Mutations in a minibinder against UPF0102 protein HY57_06260

The target, UPF0102 protein HY57_06260 from Xanthomonadales: MRAAGAAFEQRACVELQRAGFVLLDRNYTTRYGELDLVMLEGDTVVFVEVRHRLHASHGGAAASVTASKQARLVAAAQLWLSTHPKHAQHACRFDVVSYDGAGANARMAHWRHAFESC

The starting design, a 72-residue minibinder: MHKVKVYVDPDNNLIFEDPEDAKRFIQENVPPAEFLEKLVRVEVNPDGTVKVRFFGPKAPERVEELLDIARQ

Here is the predicted structure of the unmutated complex.
Amino acid sequence: MRAAGAAFEQRACVELQRAGFVLLDRNYTTRYGELDLVMLEGDTVVFVEVRHRLHASHGGAAASVTASKQARLVAAAQLWLSTHPKHAQHACRFDVVSYDGAGANARMAHWRHAFESC
Amino acid sequence: MHKVKVYVDPDNNLIFEDPEDAKRFIQENVPPAEFLEKLVRVEVNPDGTVKVRFFGPKAPERVEELLDIARQ
Repeated sequence: MRAAGAAFEQRACVELQRAGFVLLDRNYTTRYGELDLVMLEGDTVVFVEVRHRLHASHGGAAASVTASKQARLVAAAQLWLSTHPKHAQHACRFDVVSYDGAGANARMAHWRHAFESC
Repeated sequence: MHKVKVYVDPDNNLIFEDPEDAKRFIQENVPPAEFLEKLVRVEVNPDGTVKVRFFGPKAPERVEELLDIARQ
């Protein structure tokens, strides 16, 4: 699964907001990598990776994020927290939102706590 | 030449006075794998300074190495 385009990131943002998440930041860029969405669920900061595939998944959401990508996301998240002190003491986690299929018919899945890190 | 205001606290952590200096320095000098392996953690102190903690048997050496780099 590859990183999603802006349209799928926006769809994920809207769906998560409807589920009660609050948007804190998006497309936060570091030399380590980019955080697609930074959300708040209750008192937990949730870093959301949005992925899109035209065909059905070959594995779970955690299997689609490589160790190298996980390392870059964890490093970028630490930098985000270091420059957003209001949220630095919150618990945090990484979720994946995947879209399988084309256009408006793509199927969304939300994988909570998709890999170990925070 | 830009000087980074950094010091070592009593618990042997690097303390950066300016969060943007910390962000830039960390990105330039700390590989992402160290975060995933939990060898380094970035925290924000109540006064707004940034604390970089190092873990493992090499932590003291790592702190000295990075302090030297930051003060060049």

The site had two neighbouring parts. Target Tyr28, Thr30, Arg31 and Tyr32 lay along a strand and loop, while Ala71, Arg72, Ala75, Gln78, Leu79, Ser82 and Thr83 formed a helical face. The binder met them with its first two helices, the loop between these, and its third strand. Every structure and outcome described here was computed, not measured. Each design was made from, and compared with, the best one so far, called the incumbent.

Design 1. Mutating binder isoleucine 26 to tyrosine made for a far worse predicted binder. Ile26, in helix 1, had rested against target Tyr32 and Leu79 and made a backbone hydrogen bond to Tyr32. The variant could not be placed reliably on the target, perhaps because a broad, rigid ring did not fit that space.

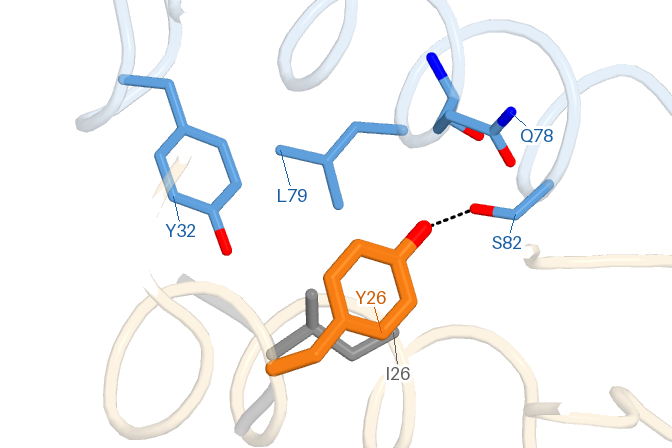
Isoleucine 26 to tyrosine, with the old side chain gray, the new one orange, and target Tyr32, Gln78, Leu79 and Ser82 blue. The close-ups each come from a single predicted structure, whose polar contacts are dashed; some don't hold up in repeat predictions, and the text doesn't count them.

Design 2. Changing proline 32 to asparagine greatly weakened predicted binding. Binder Pro32, in helix 2, had nestled against target Tyr32, Ala71 and Arg72, and the variant had no trustworthy bound structure. A small polar amide was probably a poor substitute for a nonpolar ring on this patch.

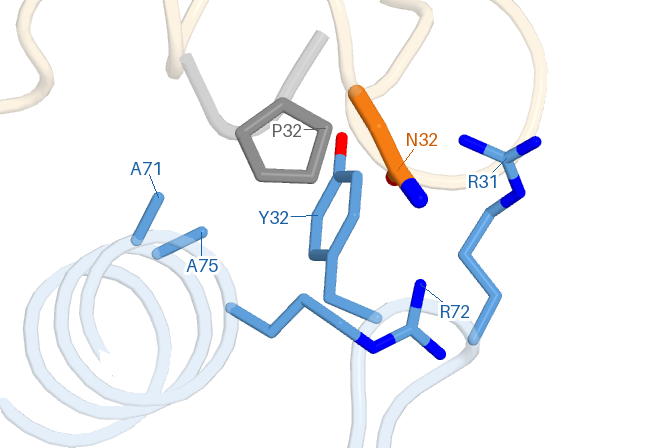
Proline 32 to asparagine, near target Tyr32, Ala71 and Arg72.

Design 3. Computationally, the binder carrying valine 42 to glutamine bound very unfavorably compared with the incumbent. Val42, in strand 3, had lain against target Gln78 and made a backbone hydrogen bond to it. No dependable complex emerged. Glutamine has the same backbone groups, so the loss may reflect valine's packing or its preference for strands.

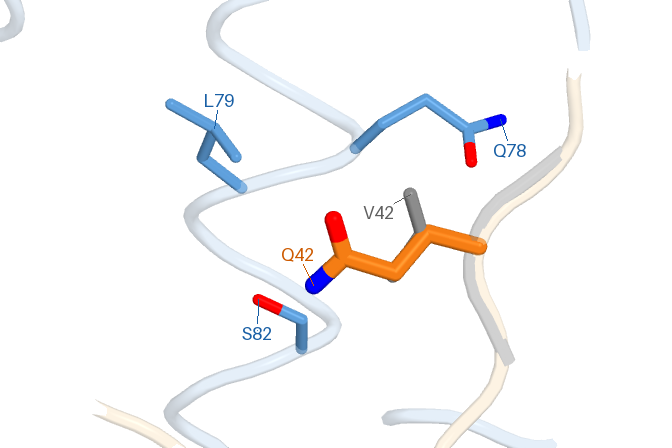
Valine 42 to glutamine, overlaid on the earlier pose, with target Gln78, Leu79 and Ser82.

Design 4. Against the target, arginine 41 to isoleucine made for a much poorer binder in the model. Arg41, also in strand 3, had only grazed target Gln78, yet the variant's placement became uncertain. So faint a contact did not explain so large a loss.

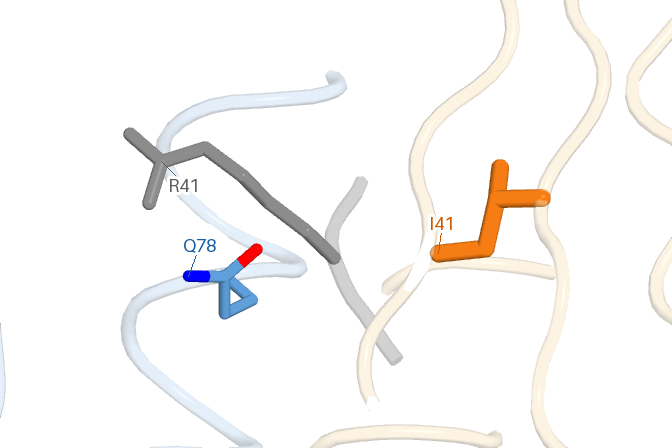
Arginine 41 to isoleucine, overlaid on the earlier pose, with target Gln78.

Design 5. Alanine 33 to glutamate strengthened predicted binding, and this design became the incumbent. Both residues, in helix 2, merely brushed target Ala71, although binder Leu36 gained a contact with target Gln70. The helix may have settled differently, but no direct interaction of the glutamate accounted for the gain.

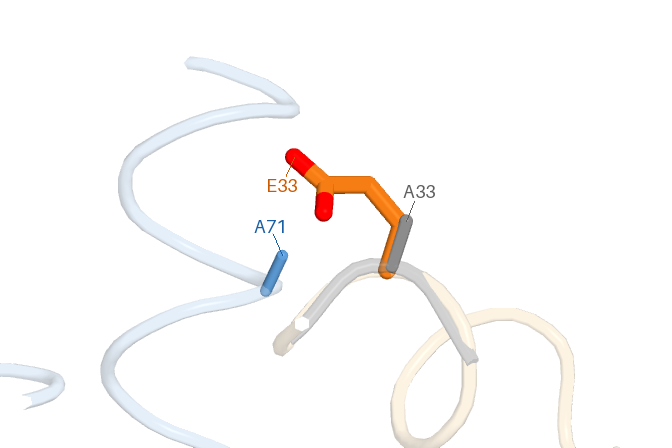
Alanine 33 to glutamate, beside target Ala71.

Design 6. The binder carrying proline 31 to tryptophan and phenylalanine 35 to tryptophan was computed to bind far less favorably than the incumbent. Binder Pro31, in the loop, had scarcely reached target Tyr32, whereas Phe35, in helix 2, had sat among target Tyr32, Val74, Ala75 and Gln78. No reliable pose remained. Either a reshaped loop or crowding at position 35 could have been responsible.

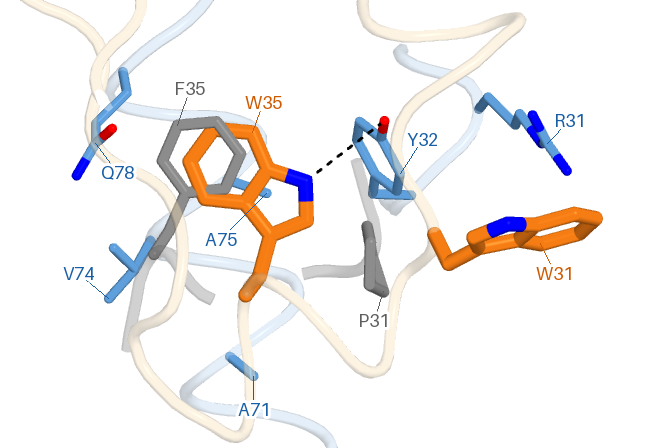
Proline 31 and phenylalanine 35 to tryptophan, with target Arg31, Tyr32, Val74, Ala75 and Gln78.

Design 7. Leucine 36 to lysine made for a far worse predicted binder. Leu36, in helix 2, had touched target Gln70 and Ala71. Lysine kept only Ala71, and a contact gained between binder Lys23 and target Thr83 did not compensate. A positive charge may be unwelcome beside the target helix that bears Arg72.

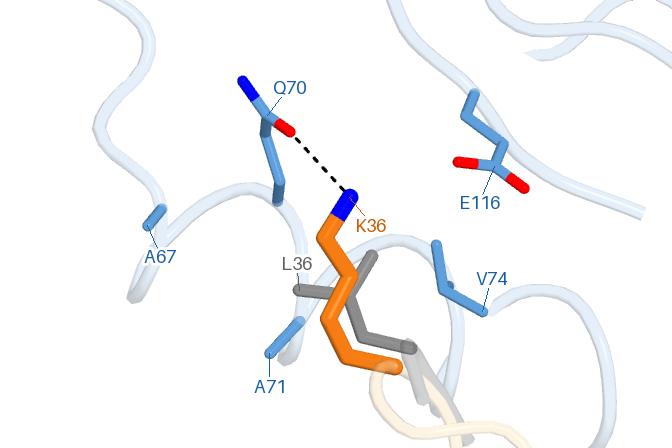
Leucine 36 to lysine, near target Gln70, Ala71, Val74 and Glu116.

Design 8. Phenylalanine 35 to isoleucine sharply weakened modelled binding. Isoleucine still met target Tyr32, Ala75 and Gln78 but lost Val74. Elsewhere, binder Lys23 reached target Thr83, binder Val50 reached target Ser82, and binder Val44 gained a backbone hydrogen bond to target Gln89. These additions apparently could not replace the fit of a flat aromatic ring.

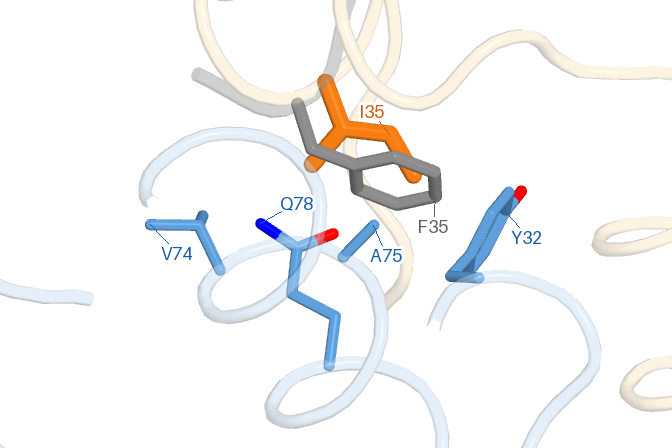
Phenylalanine 35 to isoleucine, among target Tyr32, Val74, Ala75 and Gln78.

Design 9. Computationally, the binder carrying valine 4 to proline bound favorably compared with the incumbent and replaced it, so Pro4 was carried forward with Glu33. Neither residue at this loop position made a lasting contact with the target. Proline may have stiffened the loop, but the interface offered no explanation.

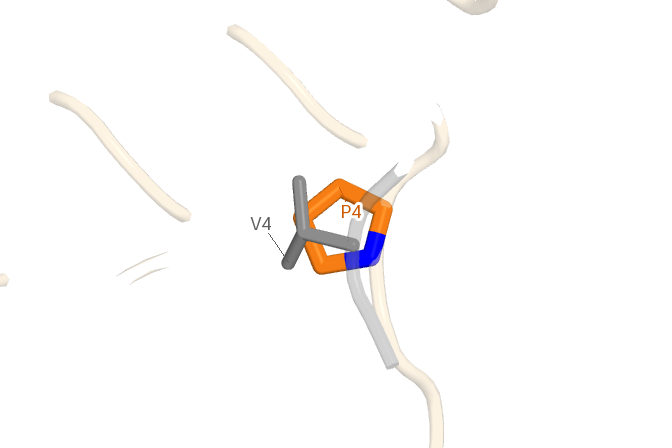
Valine 4 to proline, with no target residue near enough to draw.

Design 10. Against the target, lysine 23 to glutamate made for a worse predicted binder. Lys23, in helix 1, had hydrogen-bonded to target Tyr28 and leaned on Leu79. Glutamate kept both interactions and added Thr83. The contacts therefore did not explain the decline, which may have come from the reversed charge or the shorter nonpolar stem.

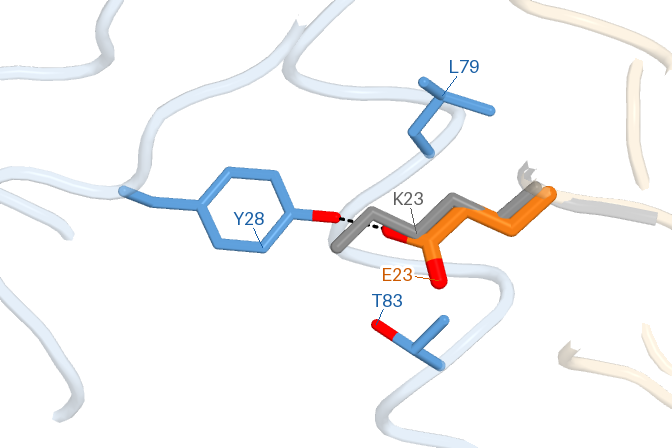
Lysine 23 to glutamate, with target Tyr28, Leu79 and Thr83.

Design 11. Phenylalanine 35 to proline greatly weakened predicted binding. In the incumbent, the aromatic ring lay against target Tyr32, Ala75 and Gln78, and without it the binder found no convincing position. Proline offers less surface and lacks the backbone hydrogen that a helix uses, so both packing and helix 2 probably suffered.

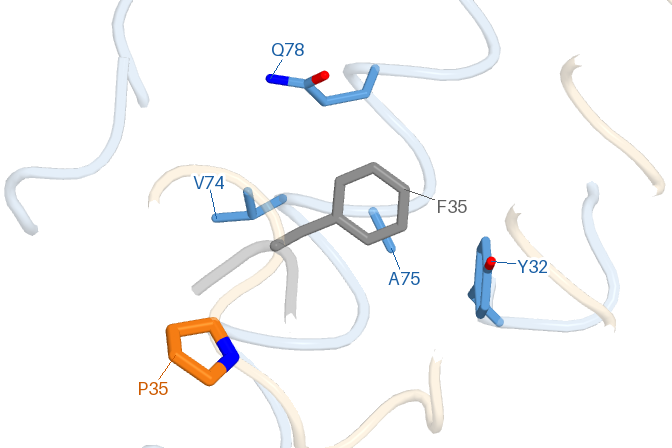
Phenylalanine 35 to proline, overlaid on the earlier pose, with target Tyr32, Val74, Ala75 and Gln78.

Design 12. In the model, the binder carrying glutamine 27 to glutamate and arginine 41 to histidine bound unfavorably compared with the incumbent. Gln27, in helix 1, had touched target Thr30, Arg31, Tyr32 and Leu79 and hydrogen-bonded to the Arg31 backbone. Glutamate kept all of this except Tyr32, while binder Lys23 lost its hydrogen bond to target Tyr28. His41, like arginine, only skimmed target Gln78. Helix 1 may have loosened, but position 41 had already proved sensitive, so neither mutation could be blamed alone.

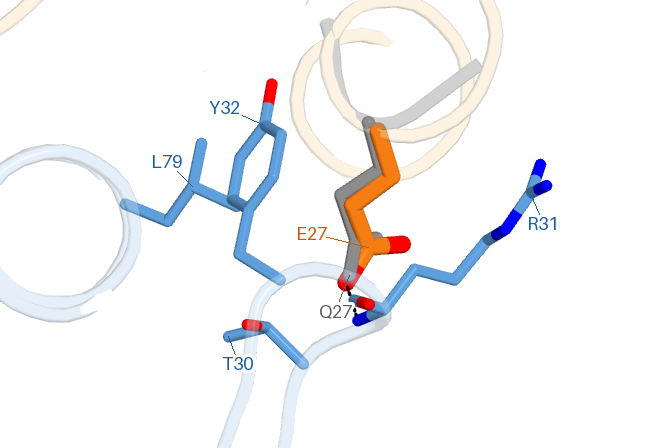
Glutamine 27 to glutamate, with target Thr30, Arg31, Tyr32 and Leu79.

Design 13. Phenylalanine 35 to leucine with valine 44 to glutamate made for a far worse predicted binder. The first mutation took the aromatic ring away from target Tyr32, Ala75 and Gln78. The second put a charge in strand 3, where valine had rested on target Ser82. Either could explain why the complex was no longer modelled with confidence.

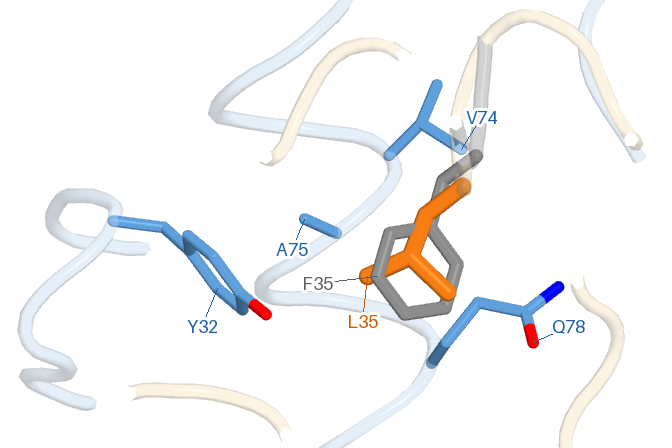
Phenylalanine 35 to leucine, overlaid on the earlier pose, with target Tyr32, Val74, Ala75 and Gln78.

Design 14. Isoleucine 26 to methionine with leucine 36 to phenylalanine left predicted binding about unchanged, and the incumbent stayed. Met26 kept the backbone hydrogen bond to target Tyr32 but lost the packing against Tyr32 and Leu79. Phe36 kept target Ala71 and traded Gln70 for Arg72. Binder Pro19 gained target Thr83, and binder Gln27 gained backbone hydrogen bonds to target Arg31 and Tyr32. Meanwhile, binder Pro32 left target Ala71 and Arg72, and binder Phe35 left target Gln78. The gains and losses seemed to cancel.

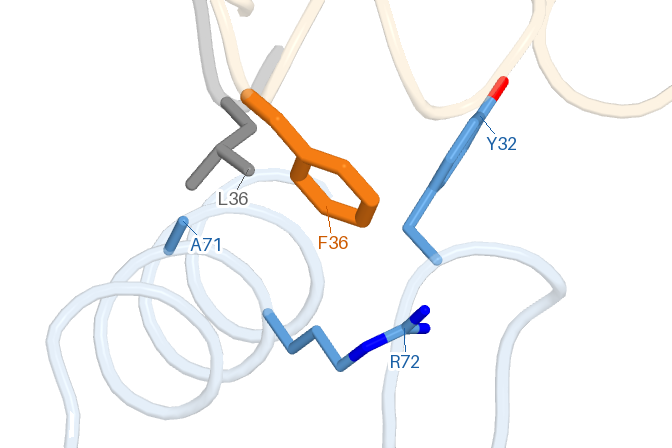
Leucine 36 to phenylalanine, with the old binder overlaid on the new pose, near target Tyr32, Ala71 and Arg72.

Design 15. Computationally, the binder carrying phenylalanine 35 to arginine bound much less favorably than the incumbent. No credible bound arrangement was found. The largely nonpolar surface around target Tyr32 and Ala75 probably could not repay the cost of stripping water from a charged side chain.

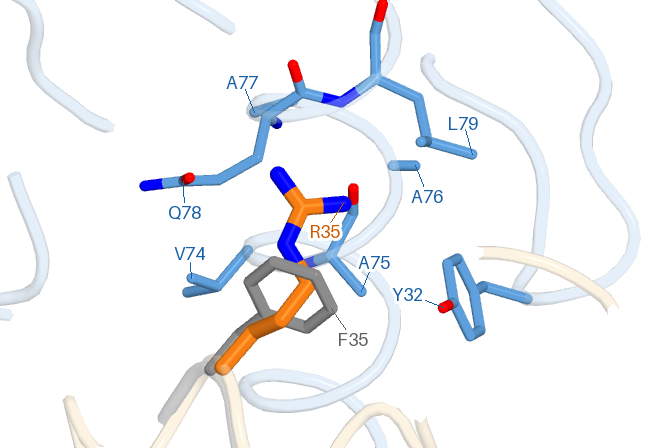
Phenylalanine 35 to arginine, overlaid on the earlier pose, with target Tyr32, Val74, Ala75, Gln78 and Leu79.

Design 16. Against the target, proline 32 to phenylalanine with leucine 36 to glutamate made for a better predicted binder, which became the incumbent. Binder Phe32 met the same target residues as proline (Tyr32, Ala71 and Arg72), while Glu36 kept Ala71 and lost Gln70. Binder Pro19 and Val50 gained target Thr83 and Ser82 respectively, and binder Val44 gained a backbone hydrogen bond to target Gln89, although binder Phe35 lost target Gln78. The larger ring may have covered its patch better, and a negative charge may have suited the neighbourhood of Arg72. Neither mutation was tested alone, so the credit belonged to the pair.

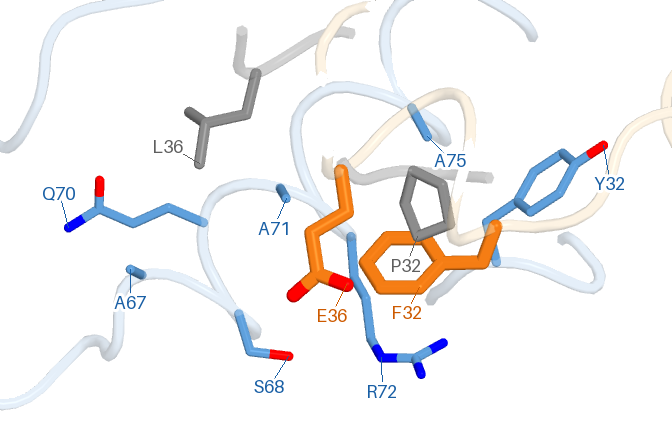
Proline 32 to phenylalanine and leucine 36 to glutamate, with target Tyr32, Gln70, Ala71 and Arg72.

Design 17. Glutamate 28 to aspartate left predicted binding essentially unchanged and was not kept. Glu28, in helix 1, had formed a salt bridge with target Arg31 in the starting design, but in the incumbent it hardly reached that residue. Aspartate was equally marginal, so there was probably little to lose by shortening the side chain.

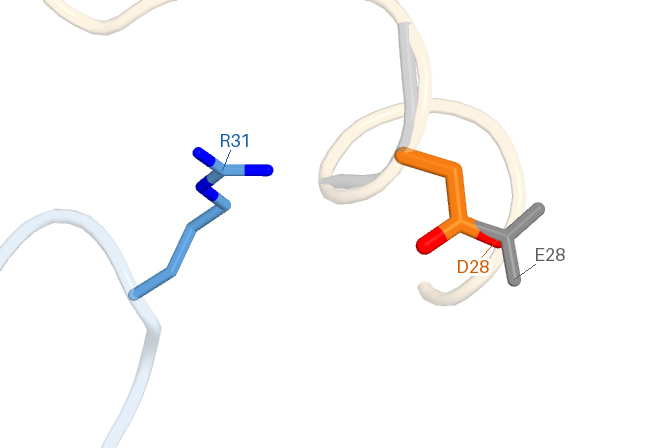
Glutamate 28 to aspartate, beside target Arg31.

Design 16 was the best overall, with a confidently modelled interface and far better predicted binding than the start. It carried valine 4 to proline, proline 32 to phenylalanine, alanine 33 to glutamate and leucine 36 to glutamate.

Its sequence: MHKPKVYVDPDNNLIFEDPEDAKRFIQENVPFEEFEEKLVRVEVNPDGTVKVRFFGPKAPERVEELLDIARQ

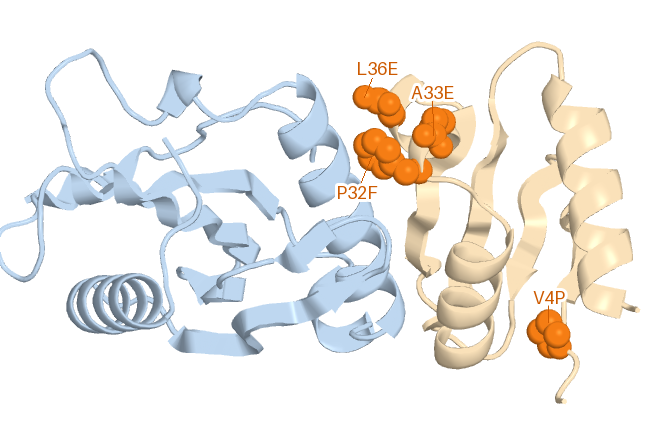
The final complex, with the target pale blue, the binder pale orange, and side chains that differ from the start as orange spheres.

The predictions favored a binder that surrounded target Tyr32 and covered the adjoining helical face with well-fitted nonpolar side chains. That meant phenylalanine at binder position 35, a nonpolar ring at 32, and isoleucine at 26, where methionine was tolerated alongside Phe36. The favored polar contacts ran from binder Lys23 to target Tyr28 and from binder Gln27 to the target Arg31 backbone. Backbone hydrogen bonds tied binder Ile26 and Val30 to target Tyr32, and binder Val42 and Val44 to target Gln78 and Gln89 respectively. Glu36 was favored together with Phe32, and Pro4, Glu33 and Arg41 were preferred despite little or no target contact.

The predictions disfavored every design that replaced binder Phe35, as well as tyrosine at 26, asparagine at 32, lysine at 36, glutamate at 23, isoleucine at 41 and glutamine at 42. Glutamate at 27 or 44, tryptophan at 31 and histidine at 41 appeared only in losing pairs, so the case for avoiding them was less certain.